Designing a binder for an inorganic pyrophosphatase: an annotated walk-through

The surface covered here belongs to an inorganic pyrophosphatase from the Terrabacteria group, an enzyme that splits pyrophosphate into two phosphates. The binder lies across a patch of strands and neighboring loops. Exposed aromatic rings and prolines make much of this patch greasy, while charged side chains of both signs sit among and around them. The binder is a small helical protein of 67 residues. Structures and outcomes alike are computed, not measured: they are a structural model's likely but unverified predictions.

Target sequence: MRALVEIPKGSRNKYEFDEETKEIEFDRRLFGAVSFPTDYGFVRDTRTEEGDPLDILVCVAEPTFPGCIVPVKVIALLKMRADDGRDDKVVGVPAGDPAWNKIDEIDELPGDLKDEIAHFFAVYTDLEGEEVEIDGWGSSDEALELIEDCRQRYKEG

Starting binder sequence: RTEEEEIVENFLRSMLRQYEKEAEEGSPDAEDFREEFLETAENARAFGYELSEELEAKIEEIYEEAQ

The predicted pose of the binder on its target:
């Protein structure tokens, strides 16, 4: 499947794709001493129950760029909740990159990356007053089911 | 150009607008947008995307100002 990157790894700026205008725009600077641990964007041609594209984290060694289309192999689902309800994120690796594409599940990620991802999302809005709860990790199969549901919803809209 | 190249072009233009706005106001955040513009342009070109002549000229202008 394909991800459209909104925010490159290492960024302290949050960029957001506007589906109506088809543009990626600056949203805000993150408060605190945090930066994105992966590329971050959305799964193309998807719509969640809340009406947004389905979020995805793309594990990369070096950042890509806003607007980059990355073919992704899905490895997990980060289950989390924000003030507005469910806010799950798909996790994947670049399908065409031999350094990454042999990884099948979240526990195979190198170093502490799994824990860094969960920690980042647990804390990155603390100084903005939004509460976030990390519920845990789902399998690649659970992530693929969510993707299919969101693709079907996109087709209906 | 492809849809993907148009998205990148529009993002680069947005970064220039943010940079110019913040720089005019004397904001210390202006440099972040200039850096993002340059980094995104470099990475997109390395990835094989073509940028418009307008943006290539702006890139050159920024490098000349840095001297």
């Amino acid at each position: 499947m394909r991800a459209l990157v909104e925010i490159p790894k290492g960024s302290r700026n949050k960029y957001e794709f506007d589906e109506e205008t088809k543009e990626i725009e600056f949203d805000r600077r993150l408060f605190g001493a945090v930066s994105f641990p992966t590329d971050y964007g959305f799964v193309r041609d998807t719509r969640t129950e809340e009406g947004d594209p389905l979020d995805i984290l793309v594990c990369v060694a070096e950042p890509t760029f806003p607007g980059c289309i990355v073919p992704v192999k899905v490895i997990a689902l980060l289950k989390m909740r924000a003030d507005d309800g469910r806010d799950d994120k798909v996790v994947g690796v670049p399908a065409g990159d031999p350094a990454w594409n042999k990884i099948d599940e979240i526990d195979e990620l190198p170093g502490d990356l799994k824990d860094e991802i969960a920690h980042f999302f647990a804390v990155y809005t603390d100084l903005e007053g939004e509460e976030v709860e990390i519920d845990g990790w789902g399998s690649s199969d659970e992530a693929l089911e969510l993707i299919e549901d969101c693709r079907q919803r996109y087709k209906e809209g | 150009r492809t849809e993907e190249e148009e998205i990148v072009e529009n993002f680069l233009r947005s970064m220039l607008r943010q940079y110019e706005k913040e720089a005019e106001e004397g904001s210390p955040d202006a440099e972040d947008f200039r850096e993002e513009f340059l980094e995104t342009a470099e990475n997109a070109r390395a990835f094989g995307y073509e940028l418009s002549e307008e943006l290539e000229a702006k890139i050159e202008e920024i490098y000349e100002e840095a001297q």

On the target, the strands contribute Y15, F17, I24 and F26, with the charged residues K22, E23 and R29 close by. The loops contribute P8, R44 and the stretch P63, T64, F65 and P66, which runs into strand residues G67, C68 and I69. The binder meets this surface with its first two helices. On helix 1, binder I7 and F11 cover the strand residues, V8 leans on target F65 and G67, and E3 and E4 pair with target R44. On helix 2, D29 and D32 form salt bridges with target R29, F33 rests on F26, and T40, N43, A44 and F47 gather around F65. Helix 3 faces away from the target.

Each candidate below is built from the template, meaning the best design so far, and is compared with it. The starting binder is the first template.

1. The first candidate carries the changes E3A and F33Y, and it is a far poorer predicted binder, so the template stays as it is. In the template, binder E3 on helix 1 forms a salt bridge with target R44, and binder F33 on helix 2 packs against target F26. The model finds no trustworthy placement for the candidate, so its new contacts cannot be read. One likely factor is that alanine has no charge to offer R44, but the two changes came together and neither can be blamed alone.

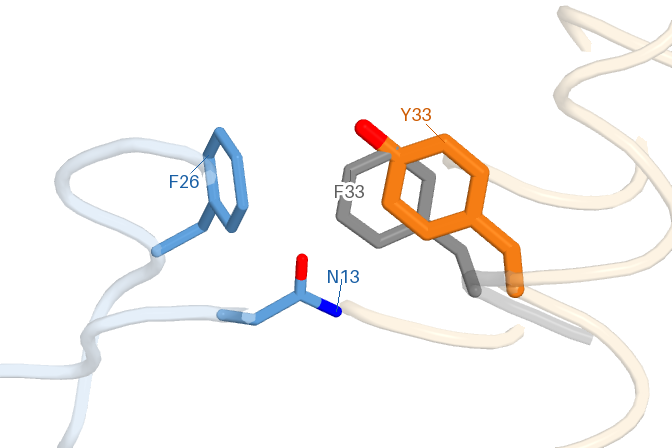
F33Y on the binder, with the old side chain in gray, the new one in orange, and target residues N13 and F26 in blue. Each close-up shows one of several predicted models, with close polar atoms joined by dashes; some don't hold up in repeat predictions, and the text doesn't count them.

2. D32S, N43T and A44L, all on helix 2, make up the next candidate. Its predicted affinity is far lower, and the template is kept. Binder D32 had a salt bridge with target R29; N43 used its side chain to hydrogen-bond the backbone of target T64 while touching F65; A44 also sat against F65. The model is unsure where this candidate binds, so these contacts have no reliable replacements to compare. Leucine is much bulkier than alanine and may crowd the space beside F65, though the trio cannot be separated.

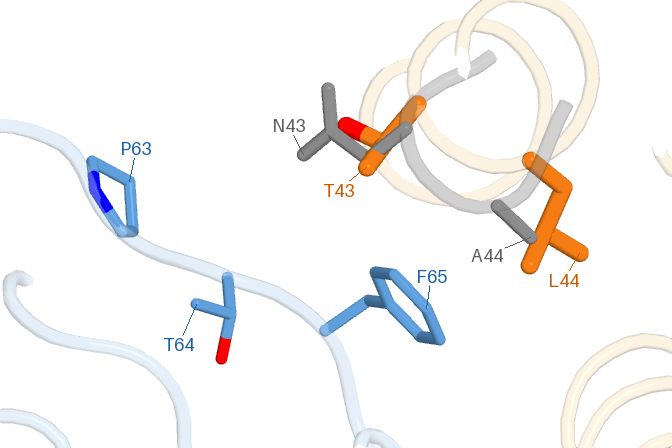
N43T and A44L on the binder, near target residues P63, T64 and F65.

3. Here the changes are D32Y and E36R, again on helix 2. The candidate underperforms the template in silico and is set aside. Binder D32 trades its salt bridge with target R29 for tyrosine contacts with N13 and R29. Binder E36, which hydrogen-bonded and packed against target Y15, becomes an arginine that only grazes it. Nearby, binder T40 loses its contact with target P66. A reasonable inference is that removing negative charge beside R29 hurts, since tyrosine can touch the arginine but cannot neutralize it.

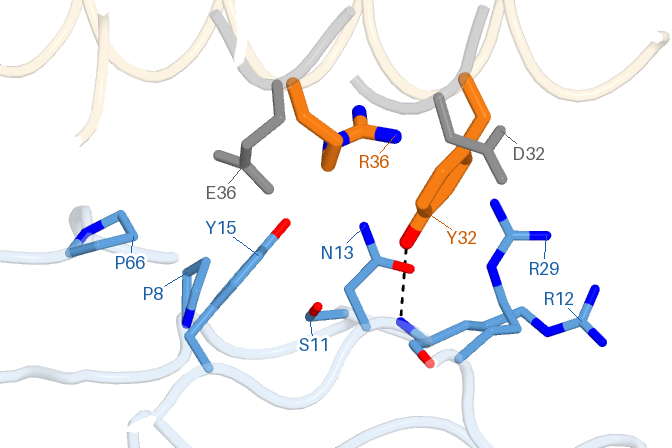
D32Y and E36R on the binder, with target residues including N13, Y15, R29 and P66.

4. This candidate combines S14R on helix 1 with D29E and F47H on helix 2. It is a poorer predicted binder, and the template does not change. Some contacts look favorable: R14 forms salt bridges with target E23 and E25, where serine made only slight contact, and E29 keeps both the packing and the salt bridge that D29 had with target R29. At position 47, however, histidine still touches target F65 but no longer reaches C68. Its smaller, more polar ring probably covers this greasy spot less well than phenylalanine, although the test does not isolate that change.

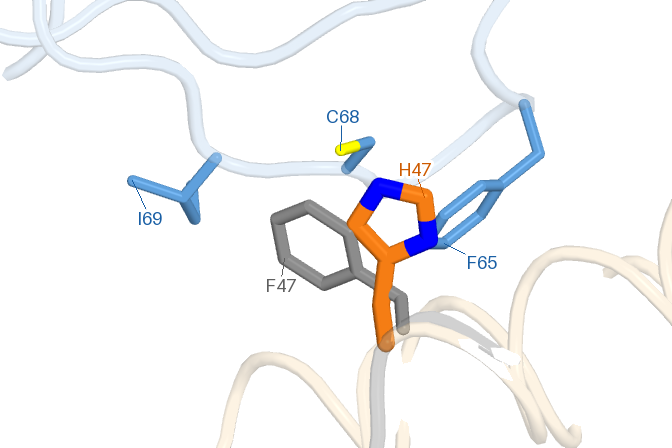
F47H on the binder, beside target residues F65, C68 and I69.

5. I7E and N10R both fall on helix 1, and together they give a far poorer predicted binder; the template stands. Binder I7 packs on target F17 and I24, and binder N10 rests against target E23. With both changed, the model no longer offers a dependable pose. The likeliest problem is I7E, because it would put a charged side chain against two greasy target residues. An arginine near E23 looks reasonable by charge, but its separate effect is unknown.

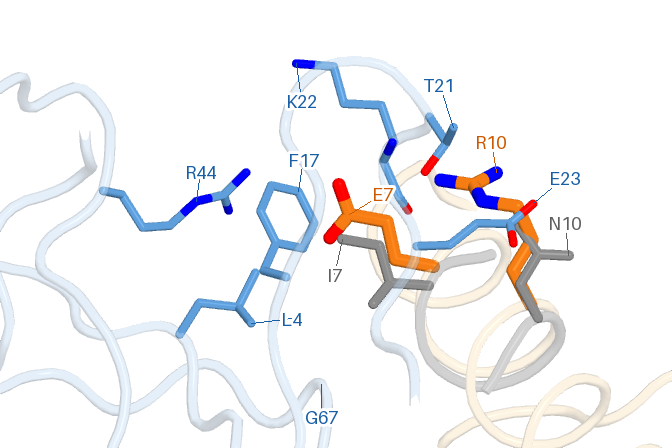
I7E and N10R on the binder, laid onto the earlier design's pose, near target residues including F17, K22 and E23.

6. The changes are F11W on helix 1 with D32A and E36K on helix 2. Predicted binding is greatly reduced, so nothing is carried forward. Binder F11 sits among target Y15, I24 and P66, D32 pairs with target R29, and E36 hydrogen-bonds and packs against Y15. The candidate's own placement is too uncertain to show what replaces them. Tryptophan is larger than phenylalanine and may not fit the space F11 fills, but the two lost acidic groups could matter as much.

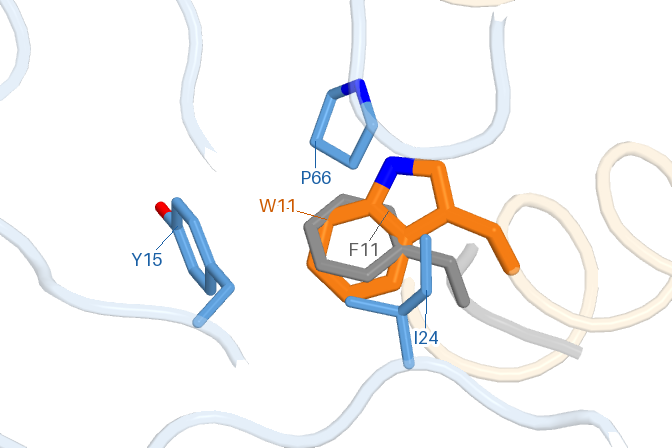
F11W on the binder, surrounded by target residues Y15, I24 and P66.

7. V8T on helix 1 and E39R on helix 2 are paired in this candidate. It outperforms the template in silico and becomes the new template. Binder V8 packed on target F65 and G67; T8 keeps F65, gives up G67, and uses its side chain to hydrogen-bond the backbone of P66. Binder Y49, in the loop after helix 2, also gains a hydrogen bond to the backbone of target G67. Position 39 has no steady target contact before or after. Threonine is about valine's size but adds a polar group, which may suit a spot where exposed backbone lies beside a ring. The contacts point to V8T, yet the pairing leaves the credit shared.

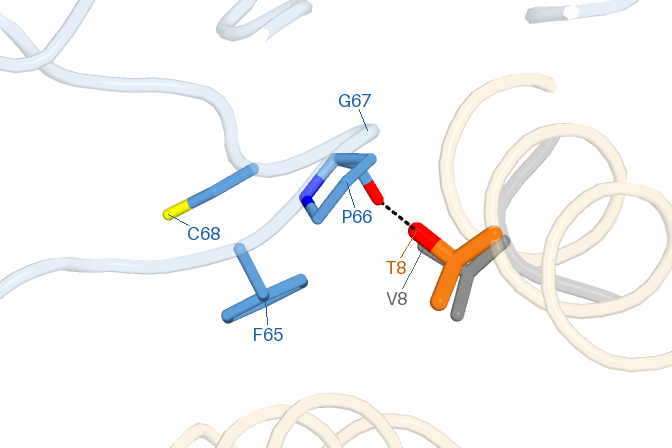
V8T on the binder, facing target residues F65, P66, G67 and C68.

8. Built on that new template, this candidate has D32R and N43D. Its predicted affinity is lower, and the template remains. Binder D32 had a salt bridge with target R29, whereas R32 places a second positive charge close to it. Binder D43 still touches target F65 but loses the hydrogen bond that N43 made to the backbone of T64, and T40 again loses P66. Repulsion between like charges at R29 is a probable part of the cost.

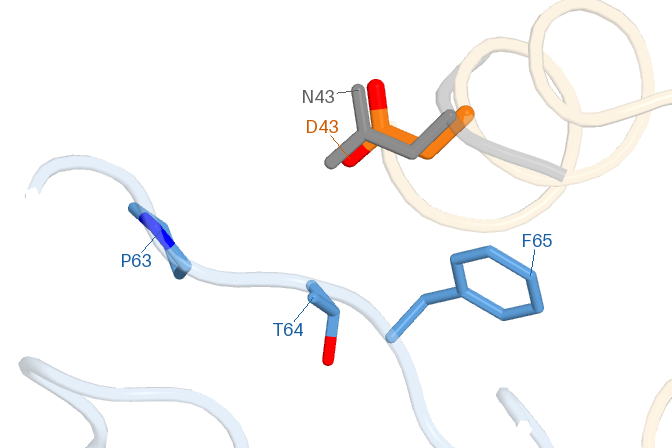
N43D on the binder, near target residues P63, T64 and F65.

9. Three helix 2 changes, D29A, F33T and F47I, define this candidate, a far poorer predicted binder that leaves the template in place. A29 loses both the packing and the salt bridge that D29 had with target R29. T33 no longer touches target F26, and I47 keeps F65 but drops C68. The disturbance spreads: binder N10 loses target E23, M15 loses Y15, and E36 loses its hydrogen bond to Y15. Threonine is probably too small to stand in for the F33 ring against F26, though all three replacements trim the interface at once.

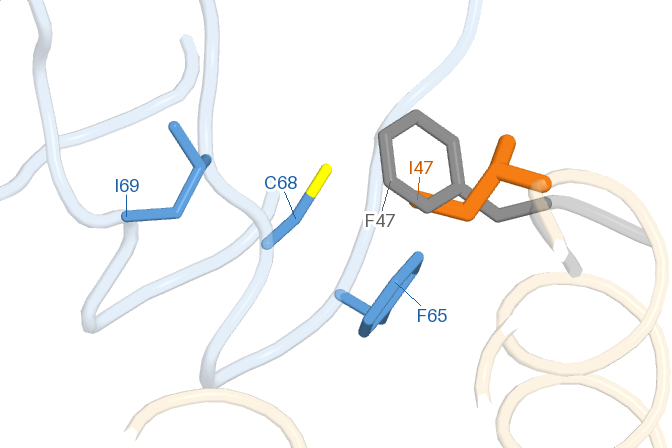
F47I on the binder, beside target residues F65, C68 and I69.

10. D29E and N43L are the changes here. The candidate is a better predicted binder and becomes the template. E29 keeps the packing and salt bridge with target R29, and its backbone now hydrogen-bonds R29 as well. L43 gives up the hydrogen bond to the backbone of target T64 but packs on both T64 and F65. Elsewhere, binder Q18 reaches target F26, and R39, inherited from the V8T candidate, now packs on P8 and hydrogen-bonds the backbone of T64. In exchange, E36 loses its contacts with Y15, and E4 loses a salt bridge with target R2. Leucine's larger nonpolar side chain plausibly suits F65 better than asparagine, but D29E may share the credit.

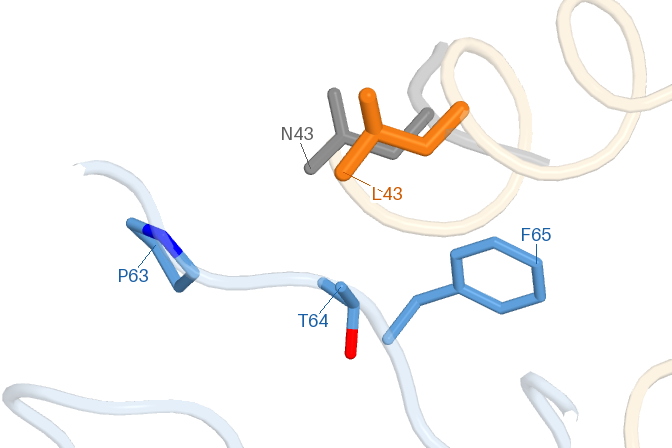
N43L on the binder, near target residues P63, T64 and F65.

11. This candidate brings E4P near the start of helix 1, F47Y on helix 2 and L55M on helix 3. Predicted binding is improved, and all three changes enter the template. P4 loses the salt bridge with target R44 but still packs on I69. Y47 keeps the contacts that F47 had with target F65 and C68, and its side chain adds a hydrogen bond to the backbone of I69. Position 55 makes no steady target contact in either form. Tyrosine keeps the aromatic ring while adding a polar group, a likely advantage here, although the gain belongs to the set.

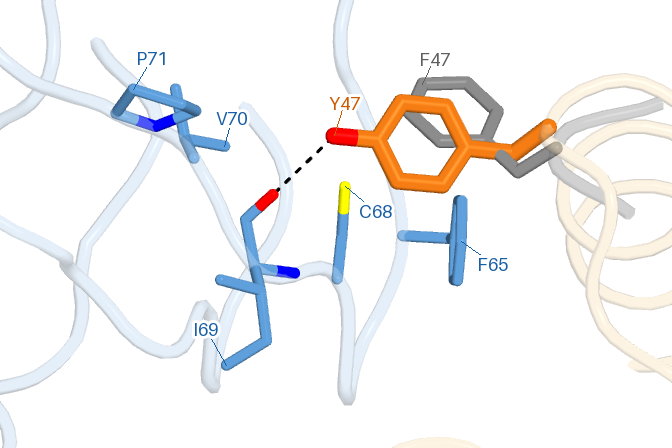
F47Y on the binder, with target residues F65, C68, I69, V70 and P71.

12. E24A, at the end of helix 1, and I62V, on helix 3, leave predicted binding essentially unchanged, so the template is kept. Neither position makes a steady contact with the target in either form. That fits the flat result: both replacements are smaller side chains placed where the target is out of reach.

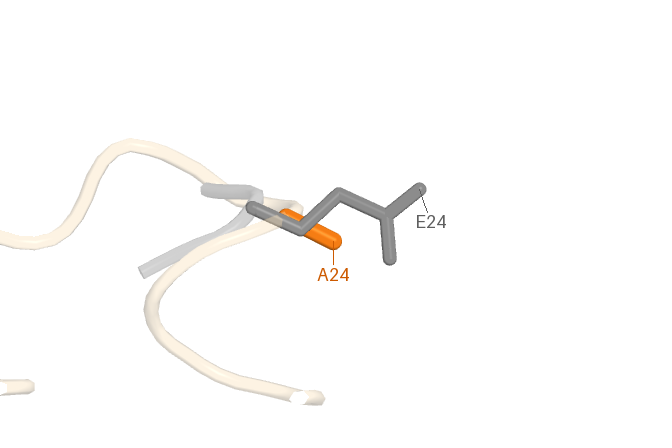
E24A on the binder, where no target residue is close enough to be drawn.

13. E22P on helix 1 and E36Y on helix 2 come next, and the candidate is a far poorer predicted binder; the template holds. Binder E22 had a salt bridge with target R29, and P22 has no steady contact at all. E36, by now only lightly touching target P8, Y15 and P66, becomes a tyrosine that packs on N13. Binder R39 meanwhile loses both its packing on P8 and its hydrogen bond to the backbone of T64. Proline carries no charge, so the lost pairing with R29 probably contributes, but E36Y could also be at fault.

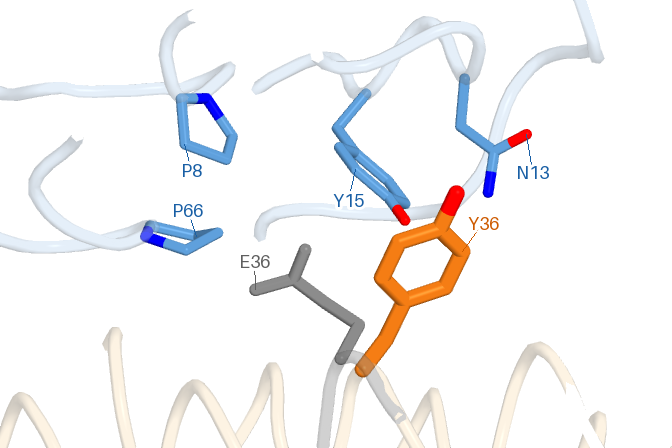
E36Y on the binder, near target residues P8, N13, Y15 and P66.

14. With S14L and Q18K, both on helix 1, the candidate's predicted affinity is about the same, and the template is not replaced. L14 packs on target E25 and F26, where S14 made only passing contact. K18 stays against F26, as Q18 did. On helix 2, binder E29 loses its packing on target R29. The new leucine contact and this loss may roughly cancel, which would fit the level result.

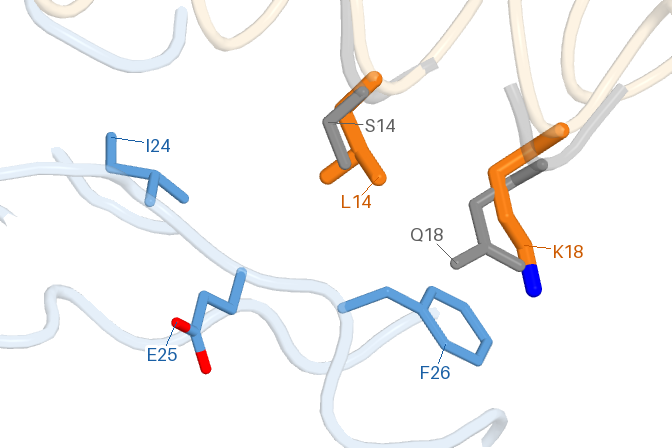
S14L and Q18K on the binder, facing target residues I24, E25 and F26.

15. D32E on helix 2 is joined by E64R on helix 3. The candidate matches the template in silico and is not carried forward. In the current template, binder D32 only lightly touches target N13 and R29; E32 forms a full salt bridge with R29. Position 64 stays clear of the target in both forms. The contacts do not explain why the added salt bridge brings no predicted gain.

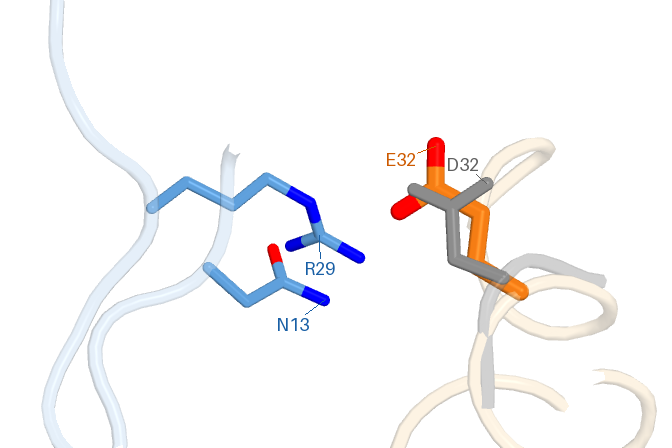
D32E on the binder, near target residues N13 and R29.

16. D32E appears again, this time with Y63R on helix 3, and predicted binding is once more unchanged; the template remains. E32 again forms the salt bridge with target R29, and position 63 makes no steady target contact before or after. Since binder E22 and E29 already pair with R29, another acidic partner may simply add little.

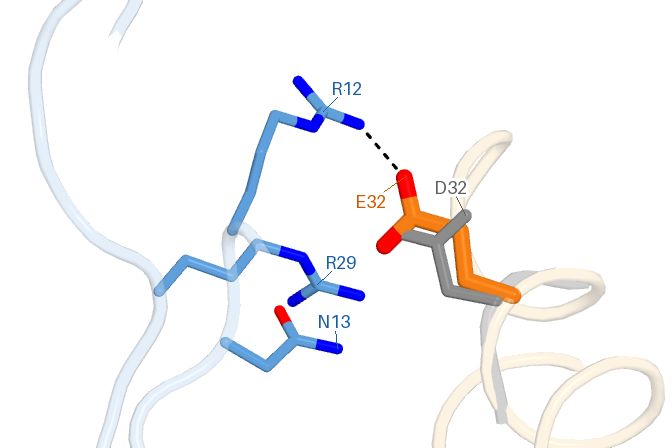
D32E on the binder, near target residues R12, N13 and R29.

17. P4V on helix 1 and R39Y on helix 2 give a poorer predicted binder, and the template stays. V4 still packs on target I69, much as P4 did. Y39 packs on target P63 but loses R39's contact with P8 and its hydrogen bond to the backbone of T64. Binder L43 gains contact with T64, while Y47 loses its hydrogen bond to the backbone of I69. The missing polar contacts along the loop are the more probable cause, though P4V cannot be cleared.

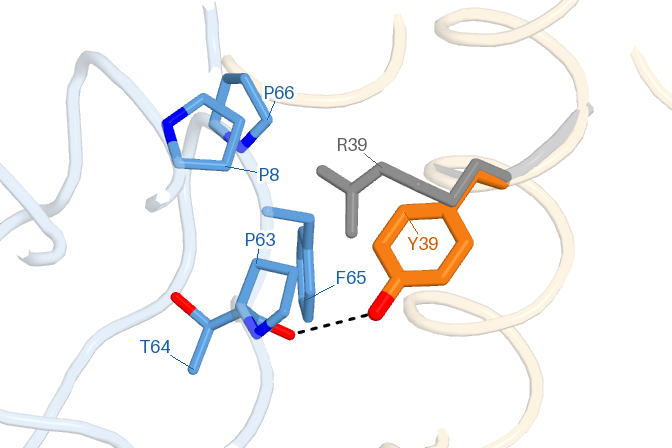
R39Y on the binder, with target residues including P8, P63, T64 and F65.

18. T8E on helix 1 is combined with F33L and A44R on helix 2. The candidate's predicted affinity is far lower, and the template is retained. Binder T8 packs on target F65 and hydrogen-bonds the backbone of P66, F33 packs on F26 and R29, and A44 sits against F65. The model cannot place the changed binder reliably. Two charged side chains replacing small ones around the F65 ring is a likely reason, but F33L may add to the damage.

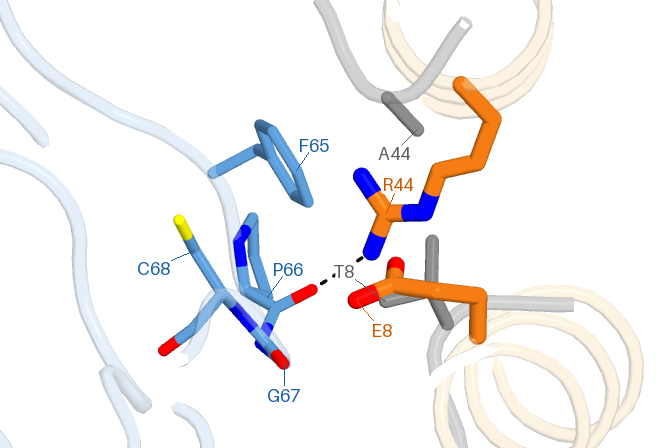
T8E and A44R on the binder, around target residues F65, P66, G67 and C68.

19. E3K on helix 1 and E29Y on helix 2 produce a candidate with no real difference in predicted binding, so the template is unchanged. K3 loses the salt bridges that E3 made with target K22 and R44. Y29 keeps its packing on target R29 but not the salt bridge or backbone hydrogen bond. The start of the binder chain shifts its contacts: R1 forms a salt bridge with target D45 while lying near the like-charged R44, and the backbone of T2 hydrogen-bonds R44. These new contacts may offset the lost ones.

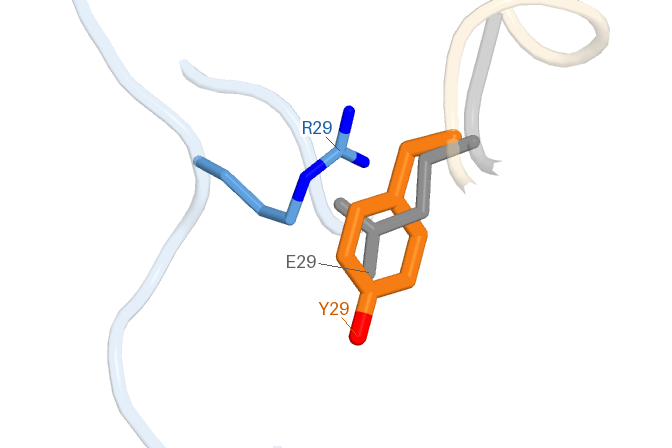
E29Y on the binder, against target residue R29.

The best design overall is therefore the template set by the candidate with E4P, F47Y and L55M. It also carries V8T, E39R, D29E and N43L, and it is a far better predicted binder than the starting design.

Final binder sequence: RTEPEEITENFLRSMLRQYEKEAEEGSPEAEDFREEFLRTAELARAYGYELSEEMEAKIEEIYEEAQ

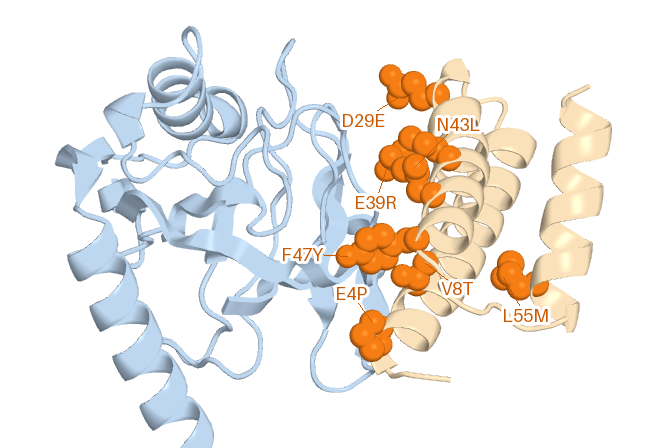
The whole final complex, with the target in pale blue, the binder in pale orange, and side chains that differ from the start shown as orange spheres.

What this target wants, as far as the predictions go, is a greasy core with polar contacts at its rim. The center is target F65. The predictions favor a small side chain at binder 44, a leucine at 43 and an aromatic ring at 47. Tyrosine at 47 appears in an improved design, while histidine and isoleucine appear in poorer ones. Threonine at 8 looks well suited, touching F65 and hydrogen-bonding the loop backbone, and glutamate there is best avoided.

Over the strands, the predictions favor keeping binder I7 and F11 against F17, I24, Y15 and P66, and F33 against F26. Every candidate that altered one of these three fared far worse, but always alongside other changes, so the case for each is suggestive rather than settled.

Target R29 favors acidic neighbors at binder 22, 29 and 32. At 32, aspartate and glutamate are predicted to be equivalent in the later template, while tyrosine, serine, alanine and arginine all came with losses. Position 29 is more forgiving: glutamate serves well, and tyrosine was tolerated in one pairing, but alanine appeared in a much poorer candidate. Arginine at 39 appears useful once it reaches P8 and the backbone of T64.

At the edge, the salt bridges to R44 seem less essential: proline at 4 came with a gain, and lysine at 3 with no loss. Helix 3 offers little leverage, since the positions changed there never touch the target. Above all, the predictions advise against placing charge beside F65 or the strand residues, positive charge beside R29, or small side chains where a ring is needed.